The target is thioredoxin from Bacillota, with the sequence: MAITNVTDQNFAKETAEGLVLADFWAPWCGPCKMIAPVLEEIDGEMEDKVQIVKLDVDENQETAGKYGVMSIPTLLLFKDGNVVDQVIGFQPKEALVDLINKHA

The starting binder is a nanobody (VHH), with the sequence: DVQLVESGGGLVQPGGSLRLSCAASGFTFSNNIMGWFRQAPGKEREFIGAIKVKTGFGFYAISEKGRFTISRDNSKNTLYLQMNSLRPEDTAVYYCAKAATGDRVDEDEFAYWGQGTLVTVSS

Predicted structure:
């Protein structure tokens, strides 16, 4: 399944089941742009293990506020609707793959 | 005229904390990206981090490892830098900066600068 852009209206639904990695980002954020190709690689390689969703915090402040996200990029890992892990700031691919596999 | 005036610098012991302020005027504060830089003696200017003033979301240089936090008070047109666990190598002149536009930022896109405030970390 391809990387999906989500909003305040559907975030809960899109993170409710399975393993979901949620990327909190903004268009003006340089490090967020650096992590985007890393997420595309992970999506292509781990499609059967994790769903990746992206939430633009400039447009979706309610969800960012709910999870206390103020530093971007922030990646929250959901398992069956619960946050089970997080990463704040840019991380290399290996770190993200390890995080996903830890909870797979 | 855009004006940025930093304050709050001074002498602090290693392990201490300090909060810097940047009073802004001459532009619509909330529609901007603003950040902090520093320059230690004999060193090039170093990026610390930036936030979107309207929302408070930001990103930070990797070297800071969560010791520094940028915030703002939109009612006072003031940007803040909270510095914790200070070390002698944090000694520098700290600068507040404003991006030229409100919709894109990397380090080269900051166009307006304050005069700086000196922070000295020494026992």
């Amino acid at each position: 399944m391809a990387i999906t852009n989500v909003t305040d209206q559907n975030f809960a639904k899109e993170t409710a089941e399975g393993l979901v990695l949620a990327d909190f980002w903004a268009p003006w954020c340089g490090p967020c742009k650096m992590i985007a190709p890393v997420l595309e690689e992970i999506d292509g390689e781990m499609e059967d293990k994790v769903q990746i969703v992206k939430l633009d915090v400039d447009e979706n402040q309610e969800t960012a506020g709910k999870y206390g996200v103020m530093s971007i990029p922030t990646l929250l890992l959901f398992k069956d609707g619960n946050v089970v892990d997080q990463v704040i700031g840019f991380q290399p691919k290996e770190a993200l793959v390890d995080l996903i596999n830890k909870h797979a | 005229d855009v004006q940025l005036v930093e304050s709050g610098g001074g002498l602090v012991q290693p392990g201490g904390s300090l909060r810097l302020s940047c009073a802004a005027s001459g532009f619509t504060f909330s529609n901007n990206i603003m950040g902090w830089f520093r320059q230690a003696p004999g060193k090039e200017r170093e990026f610390i981090g930036a936030i979107k003033v309207k929302t408070g979301f930001g990103f930070y240089a990797i070297s800071e490892k969560g010791r520094f936090t940028i915030s703002r008070d939109n009612s006072k047109n003031t940007l803040y830098l909270q510095m914790n666990s200070l070390r002698p190598e944090d000694t520098a002149v700290y600068y507040c900066a404003k991006a030229a536009t409100g919709d894109r930022v990397d380090e080269d896109e900051f166009a307006y600068w304050g005069q700086g405030t000196l922070v000295t970390v020494s026992s």

The site surrounds the target's redox-active motif, taking in Pro27, Trp28, Cys29, Gly30, Pro31 and Lys33. It extends over Val57, Asp58, Gln61 and Ala64 to the loop running from Val69 to Ile72. Residues are numbered sequentially along each chain, without an antibody numbering scheme. All structures and binding outcomes described here are computed predictions rather than measurements.

The starting nanobody engages this surface mainly through CDR2. Its Lys52 and Phe59, with Ile33 of CDR1, gather around target Trp28, while its Thr55, Phe57 and Gly58 cover the region from target Gln61 to Ile72. Each variant is compared with the template, the best design up to that point.

## K52D

As a result of K52D, predicted affinity decreases. In the template, binder Lys52 in CDR2 lies against target Trp28, whereas the variant cannot be placed reliably on the target. Aspartate lacks the long aliphatic stem that lysine can lay along an indole ring, and it brings a negative charge near target Asp58. Either difference could contribute.

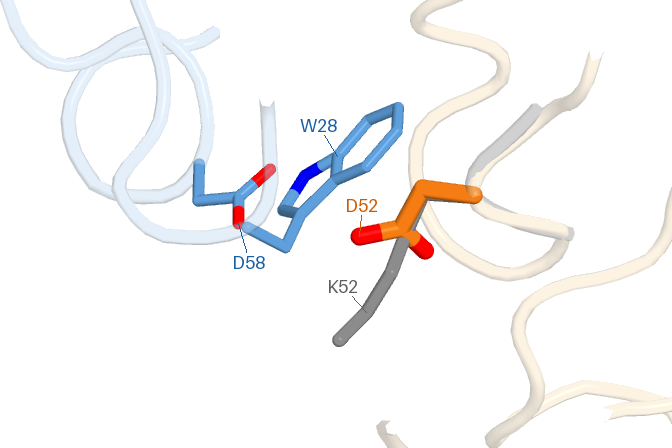
K52D is laid onto the template's pose near target Trp28 and Asp58, with the old side chain in gray, the new one in orange and target residues in blue. Here and below, any dashes link polar atoms that lie close in one sampled model; only those that persist from model to model count as bonds in the text.

## K52I/G58I

Predicted affinity after K52I/G58I is reduced. Before these CDR2 substitutions, binder Lys52 rests on target Trp28, and the backbone of binder Gly58 hydrogen bonds to that of target Met70 and Ile72. Afterwards the binding mode is uncertain. A branched side chain may be hard to fit where the two main chains meet, but this variant cannot separate the effects of its substitutions.

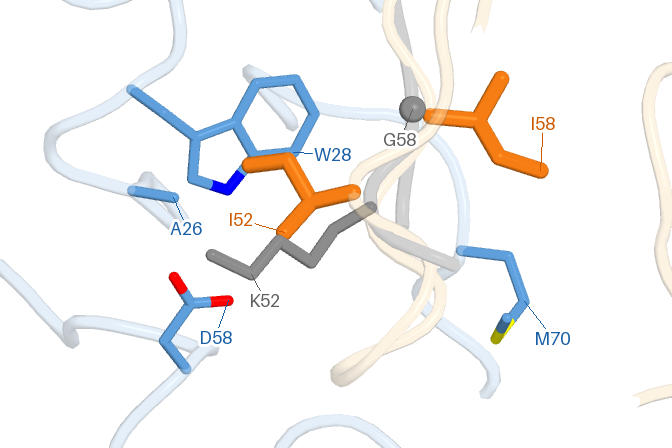
K52I/G58I is superimposed on the template's pose, with target Ala26, Trp28, Asp58 and Met70.

## I33Y/F57L

The I33Y/F57L variant is predicted to bind more weakly than the template. Binder Ile33 in CDR1 originally contacts target Trp28, and binder Phe57 in CDR2 covers a hydrophobic patch formed by target Val57, Ala64, Val69 and Met70. No dependable complex emerges for the variant. Tyrosine may crowd the tryptophan, or leucine may cover the patch less fully, and the loss cannot be assigned to either alone.

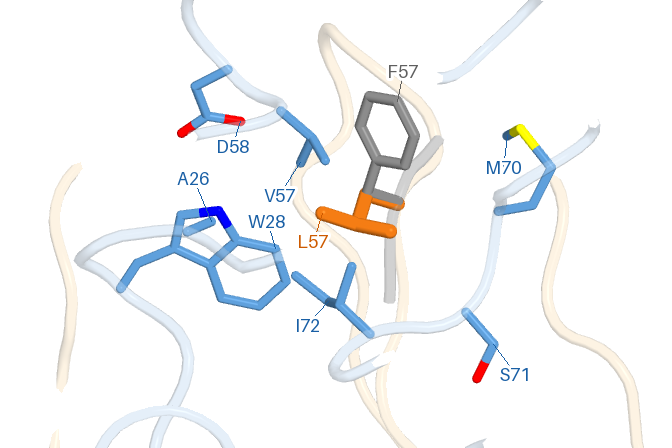
F57L is laid onto the template's pose among target residues including Trp28, Val57, Met70 and Ile72.

## V105I

With V105I, predicted affinity holds at about the same level. Binder Val105 in CDR3 only grazes target Trp28 and Gly30, while the longer isoleucine settles against Trp28. The added nonpolar contact brings no evident benefit, so the template keeps valine.

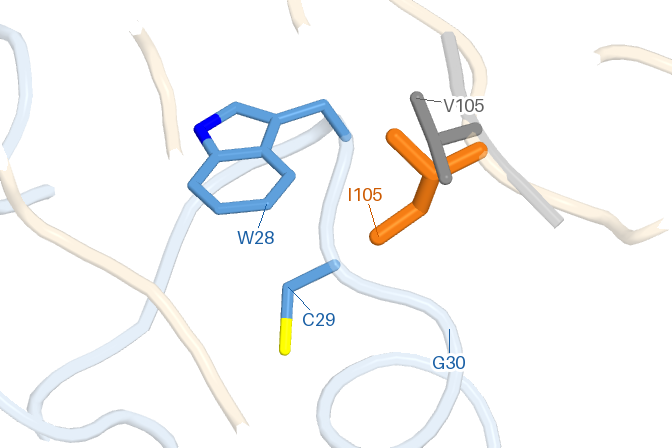
V105I is shown beside target Trp28, Cys29 and Gly30.

## T55V/G58M

Computed affinity is lower after T55V/G58M. In the template's CDR2, Thr55 sits against target Gln61 and Gly58 pairs with the backbone of target Met70 and Ile72, but the variant's contacts cannot be assigned with confidence. Valine removes a hydroxyl from polar surroundings, and methionine adds bulk where the chains approach closely. Both are plausible costs.

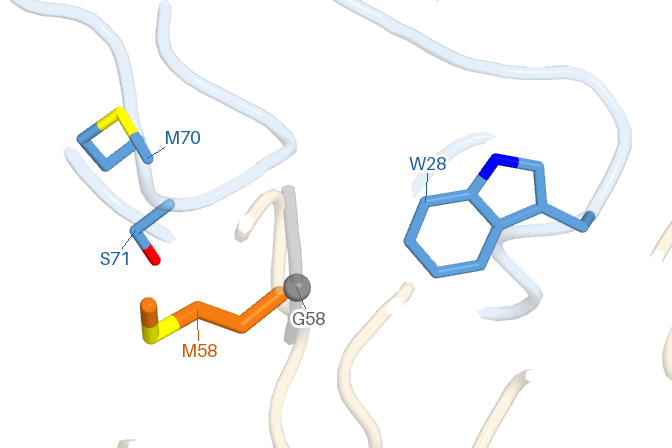
G58M is shown with target Trp28, Met70 and Ser71.

## K52I

A binder carrying K52I alone is expected to bind more weakly than the template. The contact between binder Lys52 and target Trp28 gives way to a poorly defined complex. Since both isoleucine and aspartate fall short here, the position appears to favor the reach of lysine, its positive charge, or both. Hydrophobicity alone does not seem to suffice.

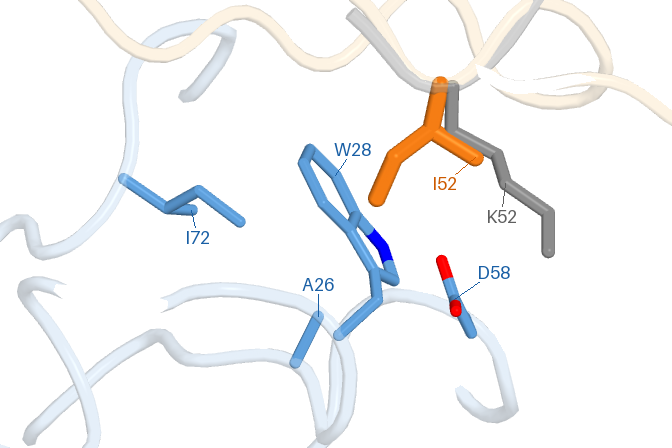
K52I is overlaid on the template's pose, alongside target Ala26, Trp28, Asp58 and Ile72.

## T55V

As a result of T55V alone, modelled affinity falls. Binder Thr55 contacts target Gln61, while the valine variant has no reliable bound arrangement. The two side chains are nearly the same shape, differing by a methyl in place of a hydroxyl. This suggests that polarity matters beside target Asp58 and Gln61.

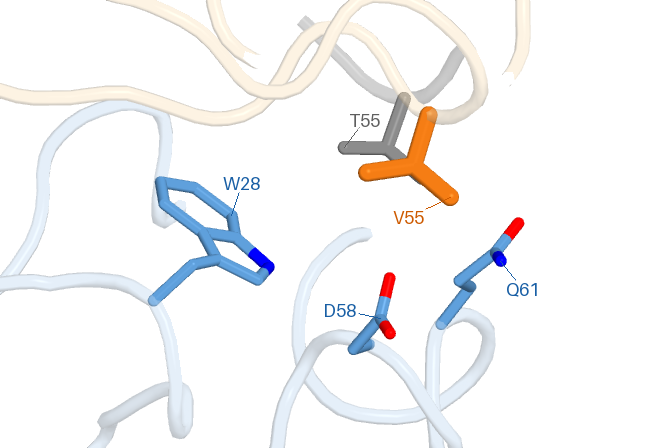
T55V is shown near target Trp28, Asp58 and Gln61.

## G58A

Predicted affinity after G58A is improved. Binder Ala58 keeps the backbone hydrogen bonds that glycine makes with target Met70 and Ile72, and the adjacent binder Phe59 gains a contact with Ile72. Alanine restricts the main chain more than glycine does, so it may steady the pairing without the bulk of isoleucine or methionine. G58A is carried forward into the template.

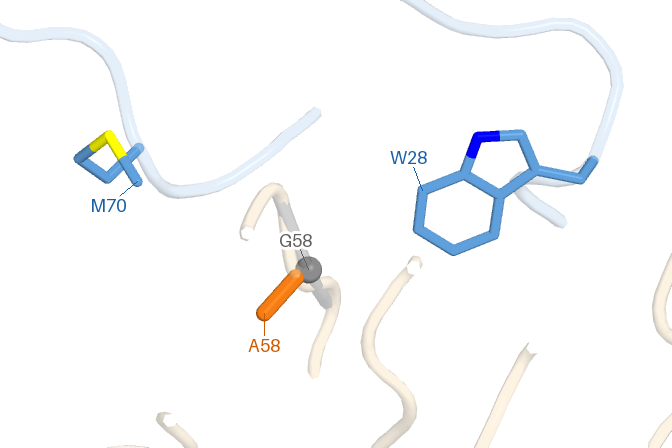
G58A is shown with target Trp28 and Met70.

## I51Y

The I51Y variant is predicted to bind far more weakly than the new template. Binder Ile51 in CDR2 makes only marginal contact with target Trp28, yet with tyrosine there the nanobody has no well-supported position on the target. So slight a contact does not explain the loss. The larger ring may instead disturb the packing that supports CDR2.

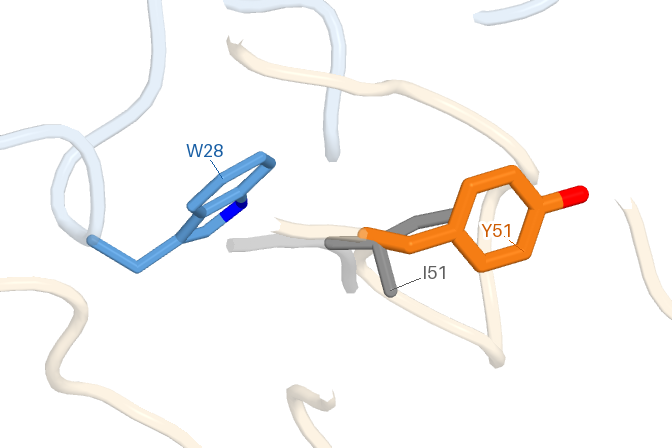
I51Y is shown relative to target Trp28.

## F57W

As a result of F57W, computed affinity decreases. Binder Phe57 lies on target Val57, Ala64, Val69 and Met70, whereas the placement of the tryptophan variant is uncertain. The patch may suit a phenyl ring better than the larger indole. The earlier leucine variant is consistent with a preference for phenylalanine, although it also carries I33Y.

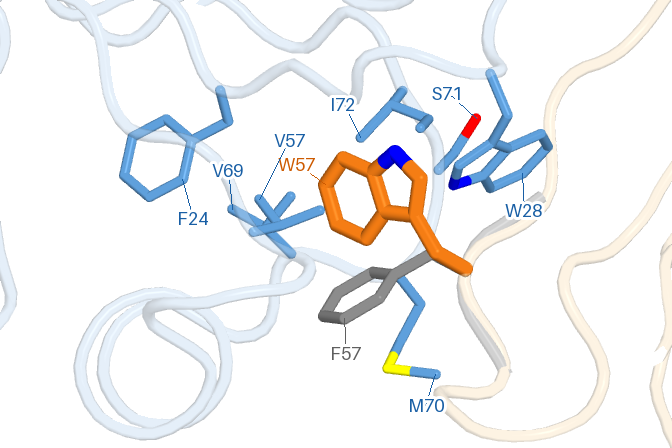
F57W is laid onto the template's pose among target residues including Phe24, Val57, Val69 and Met70.

## E109D

Modelled affinity is higher after E109D. Neither glutamate nor aspartate at this CDR3 position makes a persistent contact with the target, but elsewhere binder Lys52 gains a salt bridge to target Asp58. The substitution preserves charge and shortens the side chain by a methylene, so its effect is presumably indirect, by a route the contacts do not reveal. The template now carries G58A/E109D.

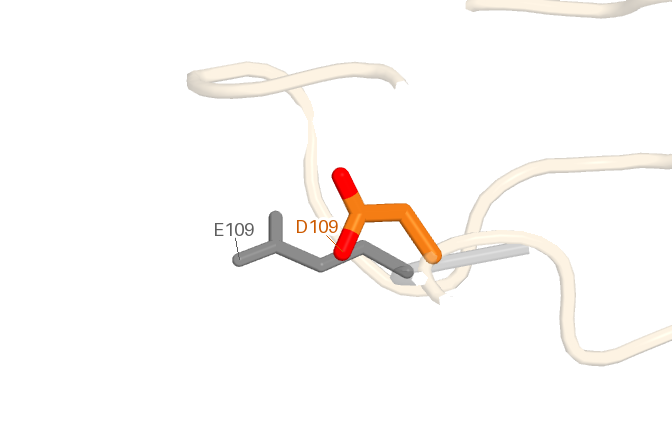
E109D is shown with no target residue close enough to be drawn.

## T55N

With T55N, the binder is expected to bind more weakly than the template. Binder Thr55 rests against target Gln61, while asparagine instead hydrogen bonds to target Asp58, and binder Phe57 gains a contact with target Trp28. A new hydrogen bond therefore need not give a net gain. Taken with T55V, the result suggests that this position favors both the hydroxyl and the compact, branched shape of threonine.

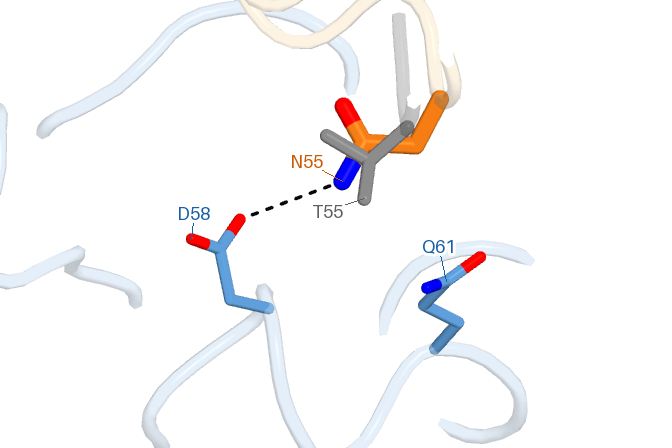
T55N is shown beside target Asp58 and Gln61.

## T55G/A111D

As a result of T55G/A111D, predicted affinity drops sharply. In the template, binder Thr55 touches target Gln61 and binder Ala111 in CDR3 has no lasting target contact. The variant yields no trustworthy complex. Glycine removes the side chain and may loosen CDR2, while aspartate adds charge to an already acidic CDR3, but their contributions cannot be separated.

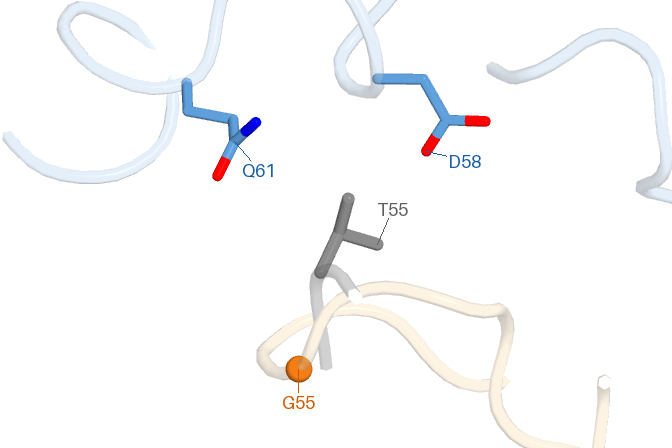
T55G is superimposed on the template's pose near target Asp58 and Gln61.

## A50W

Computed affinity after A50W is greatly reduced. Binder Ala50, at the start of CDR2, just brushes target Trp28, and the variant cannot be positioned with confidence. A sparse contact does not necessarily mark an empty cavity. The indole may compete for space with target Trp28 or with the binder side chains around it.

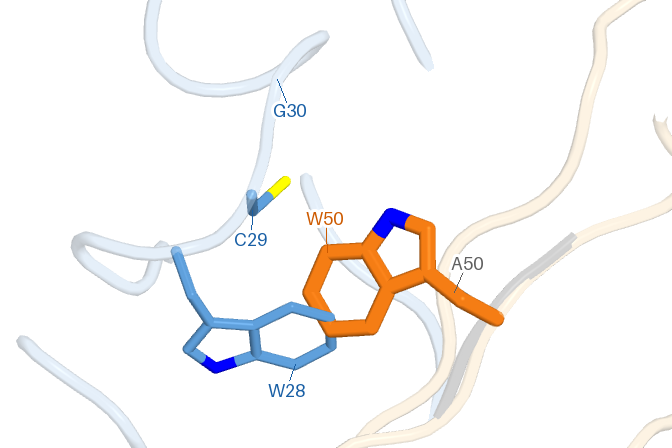
A50W is laid onto the template's pose with target Trp28, Cys29 and Gly30.

## A50Y

The A50Y variant is predicted to bind far more weakly than the template. The light contact between binder Ala50 and target Trp28 again gives way to an unresolved binding mode. Tyrosine and tryptophan differ in polarity but are both large, which points to crowding as the likely shared cause.

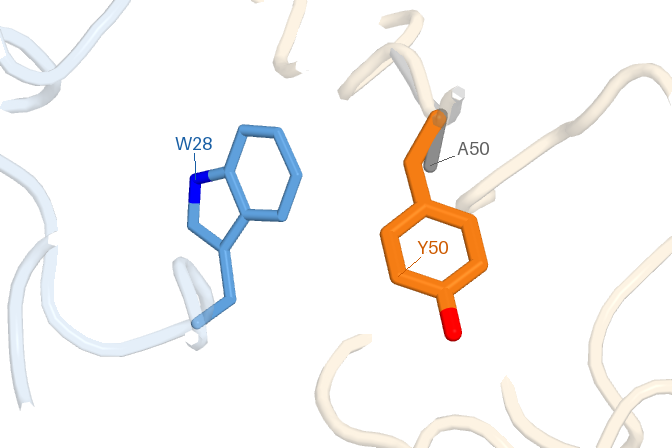
A50Y is overlaid on the template's pose beside target Trp28.

## G102T/R104Y

As a result of G102T/R104Y, predicted affinity increases greatly. In the template's CDR3, Arg104 places a positive charge close to target Lys33, whereas Tyr104 lies against target Gly30 and Lys33. Binder Gly102 has no consistent target contact, and Thr102 only just reaches target Trp28. Elsewhere, binder Val105 gains a backbone hydrogen bond with target Gly30, and binder Ile62 loses its contact with target Met34.

Exchanging charge repulsion for aromatic packing is a plausible explanation, although threonine could also help shape the loop, and neither substitution is tested alone. Both are carried forward into the template.

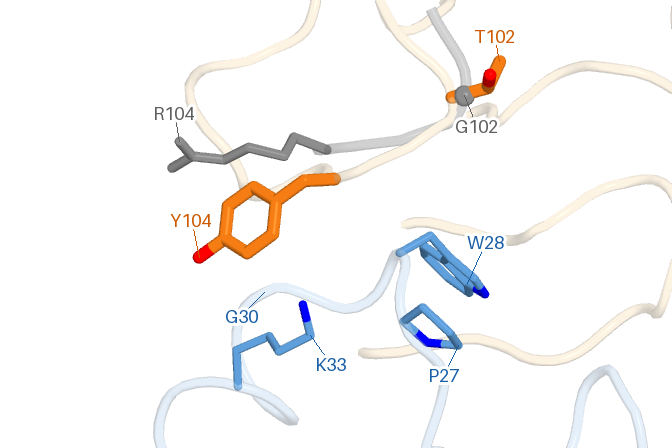
G102T/R104Y is shown with target Pro27, Trp28, Gly30 and Lys33.

## F59M

Predicted affinity after F59M is much reduced. Methionine at this CDR2 position touches the same target residues as phenylalanine, namely Trp28, Cys29, Pro31 and Ile72, and binder Tyr60 gains a contact with target Ser71. However, the variant loses interactions that the template has by now acquired: the hydrogen bond from binder Thr55 to target Asp58, and the contact of binder Phe57 with target Gln61. A flat, rigid ring may seat CDR2 in a way that a flexible thioether cannot, even when both have the same neighbors.

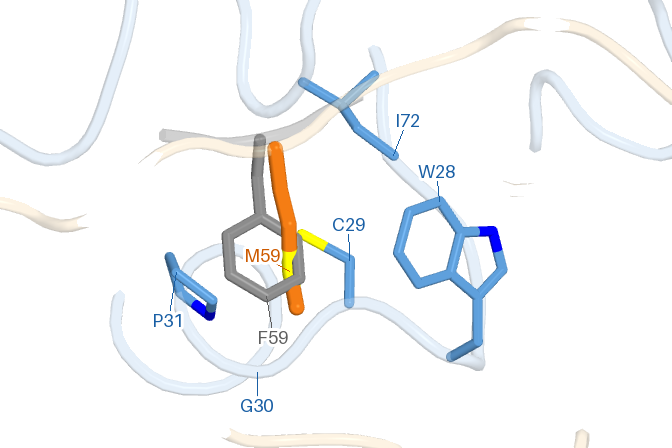
F59M is shown among target Trp28, Cys29, Gly30, Pro31 and Ile72.

## The final design and the target's preferences

The best design of the series carries G58A/G102T/R104Y/E109D. It is predicted to bind far more strongly than the starting nanobody, through a confidently modelled interface.

Its sequence is: DVQLVESGGGLVQPGGSLRLSCAASGFTFSNNIMGWFRQAPGKEREFIGAIKVKTGFAFYAISEKGRFTISRDNSKNTLYLQMNSLRPEDTAVYYCAKAATTDYVDEDDFAYWGQGTLVTVSS

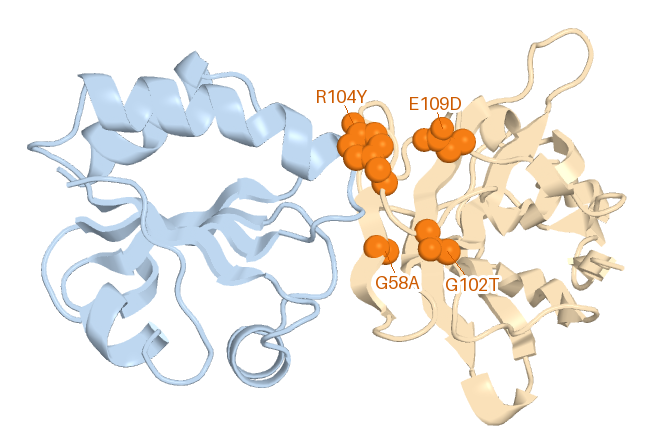
The whole final complex is shown with the target in pale blue, the binder in pale orange and the side chains that differ from the start as orange spheres.

The predictions favor a binder that surrounds target Trp28 and pairs its main chain with the target loop at Met70 and Ile72. Binder Ile33, Lys52 and Phe59 enclose the tryptophan. Position 52 is best served by a long, positive side chain that also reaches target Asp58, and position 59 by an aromatic ring. Phenylalanine at binder position 57 suits the hydrophobic patch around target Val69, threonine at 55 suits the polar edge at target Asp58 and Gln61, and alanine at 58 is preferred to glycine for the backbone pairing.

In CDR3, the predictions favor Thr102 together with an uncharged, aromatic Tyr104 beside target Lys33, in an arrangement where binder Val105 hydrogen bonds to the backbone of target Trp28 and Gly30. Binder Asp109 is favored despite having no steady contact of its own.

The predictions weigh most heavily against large aromatic residues at binder positions 50 and 51 and against exchanging Phe59 for methionine. They also disfavor the tested replacements of binder Lys52, Thr55 and Phe57. Bulky residues at binder position 58 and a positive charge facing target Lys33 are probably best avoided too, although the evidence for each comes only from paired substitutions.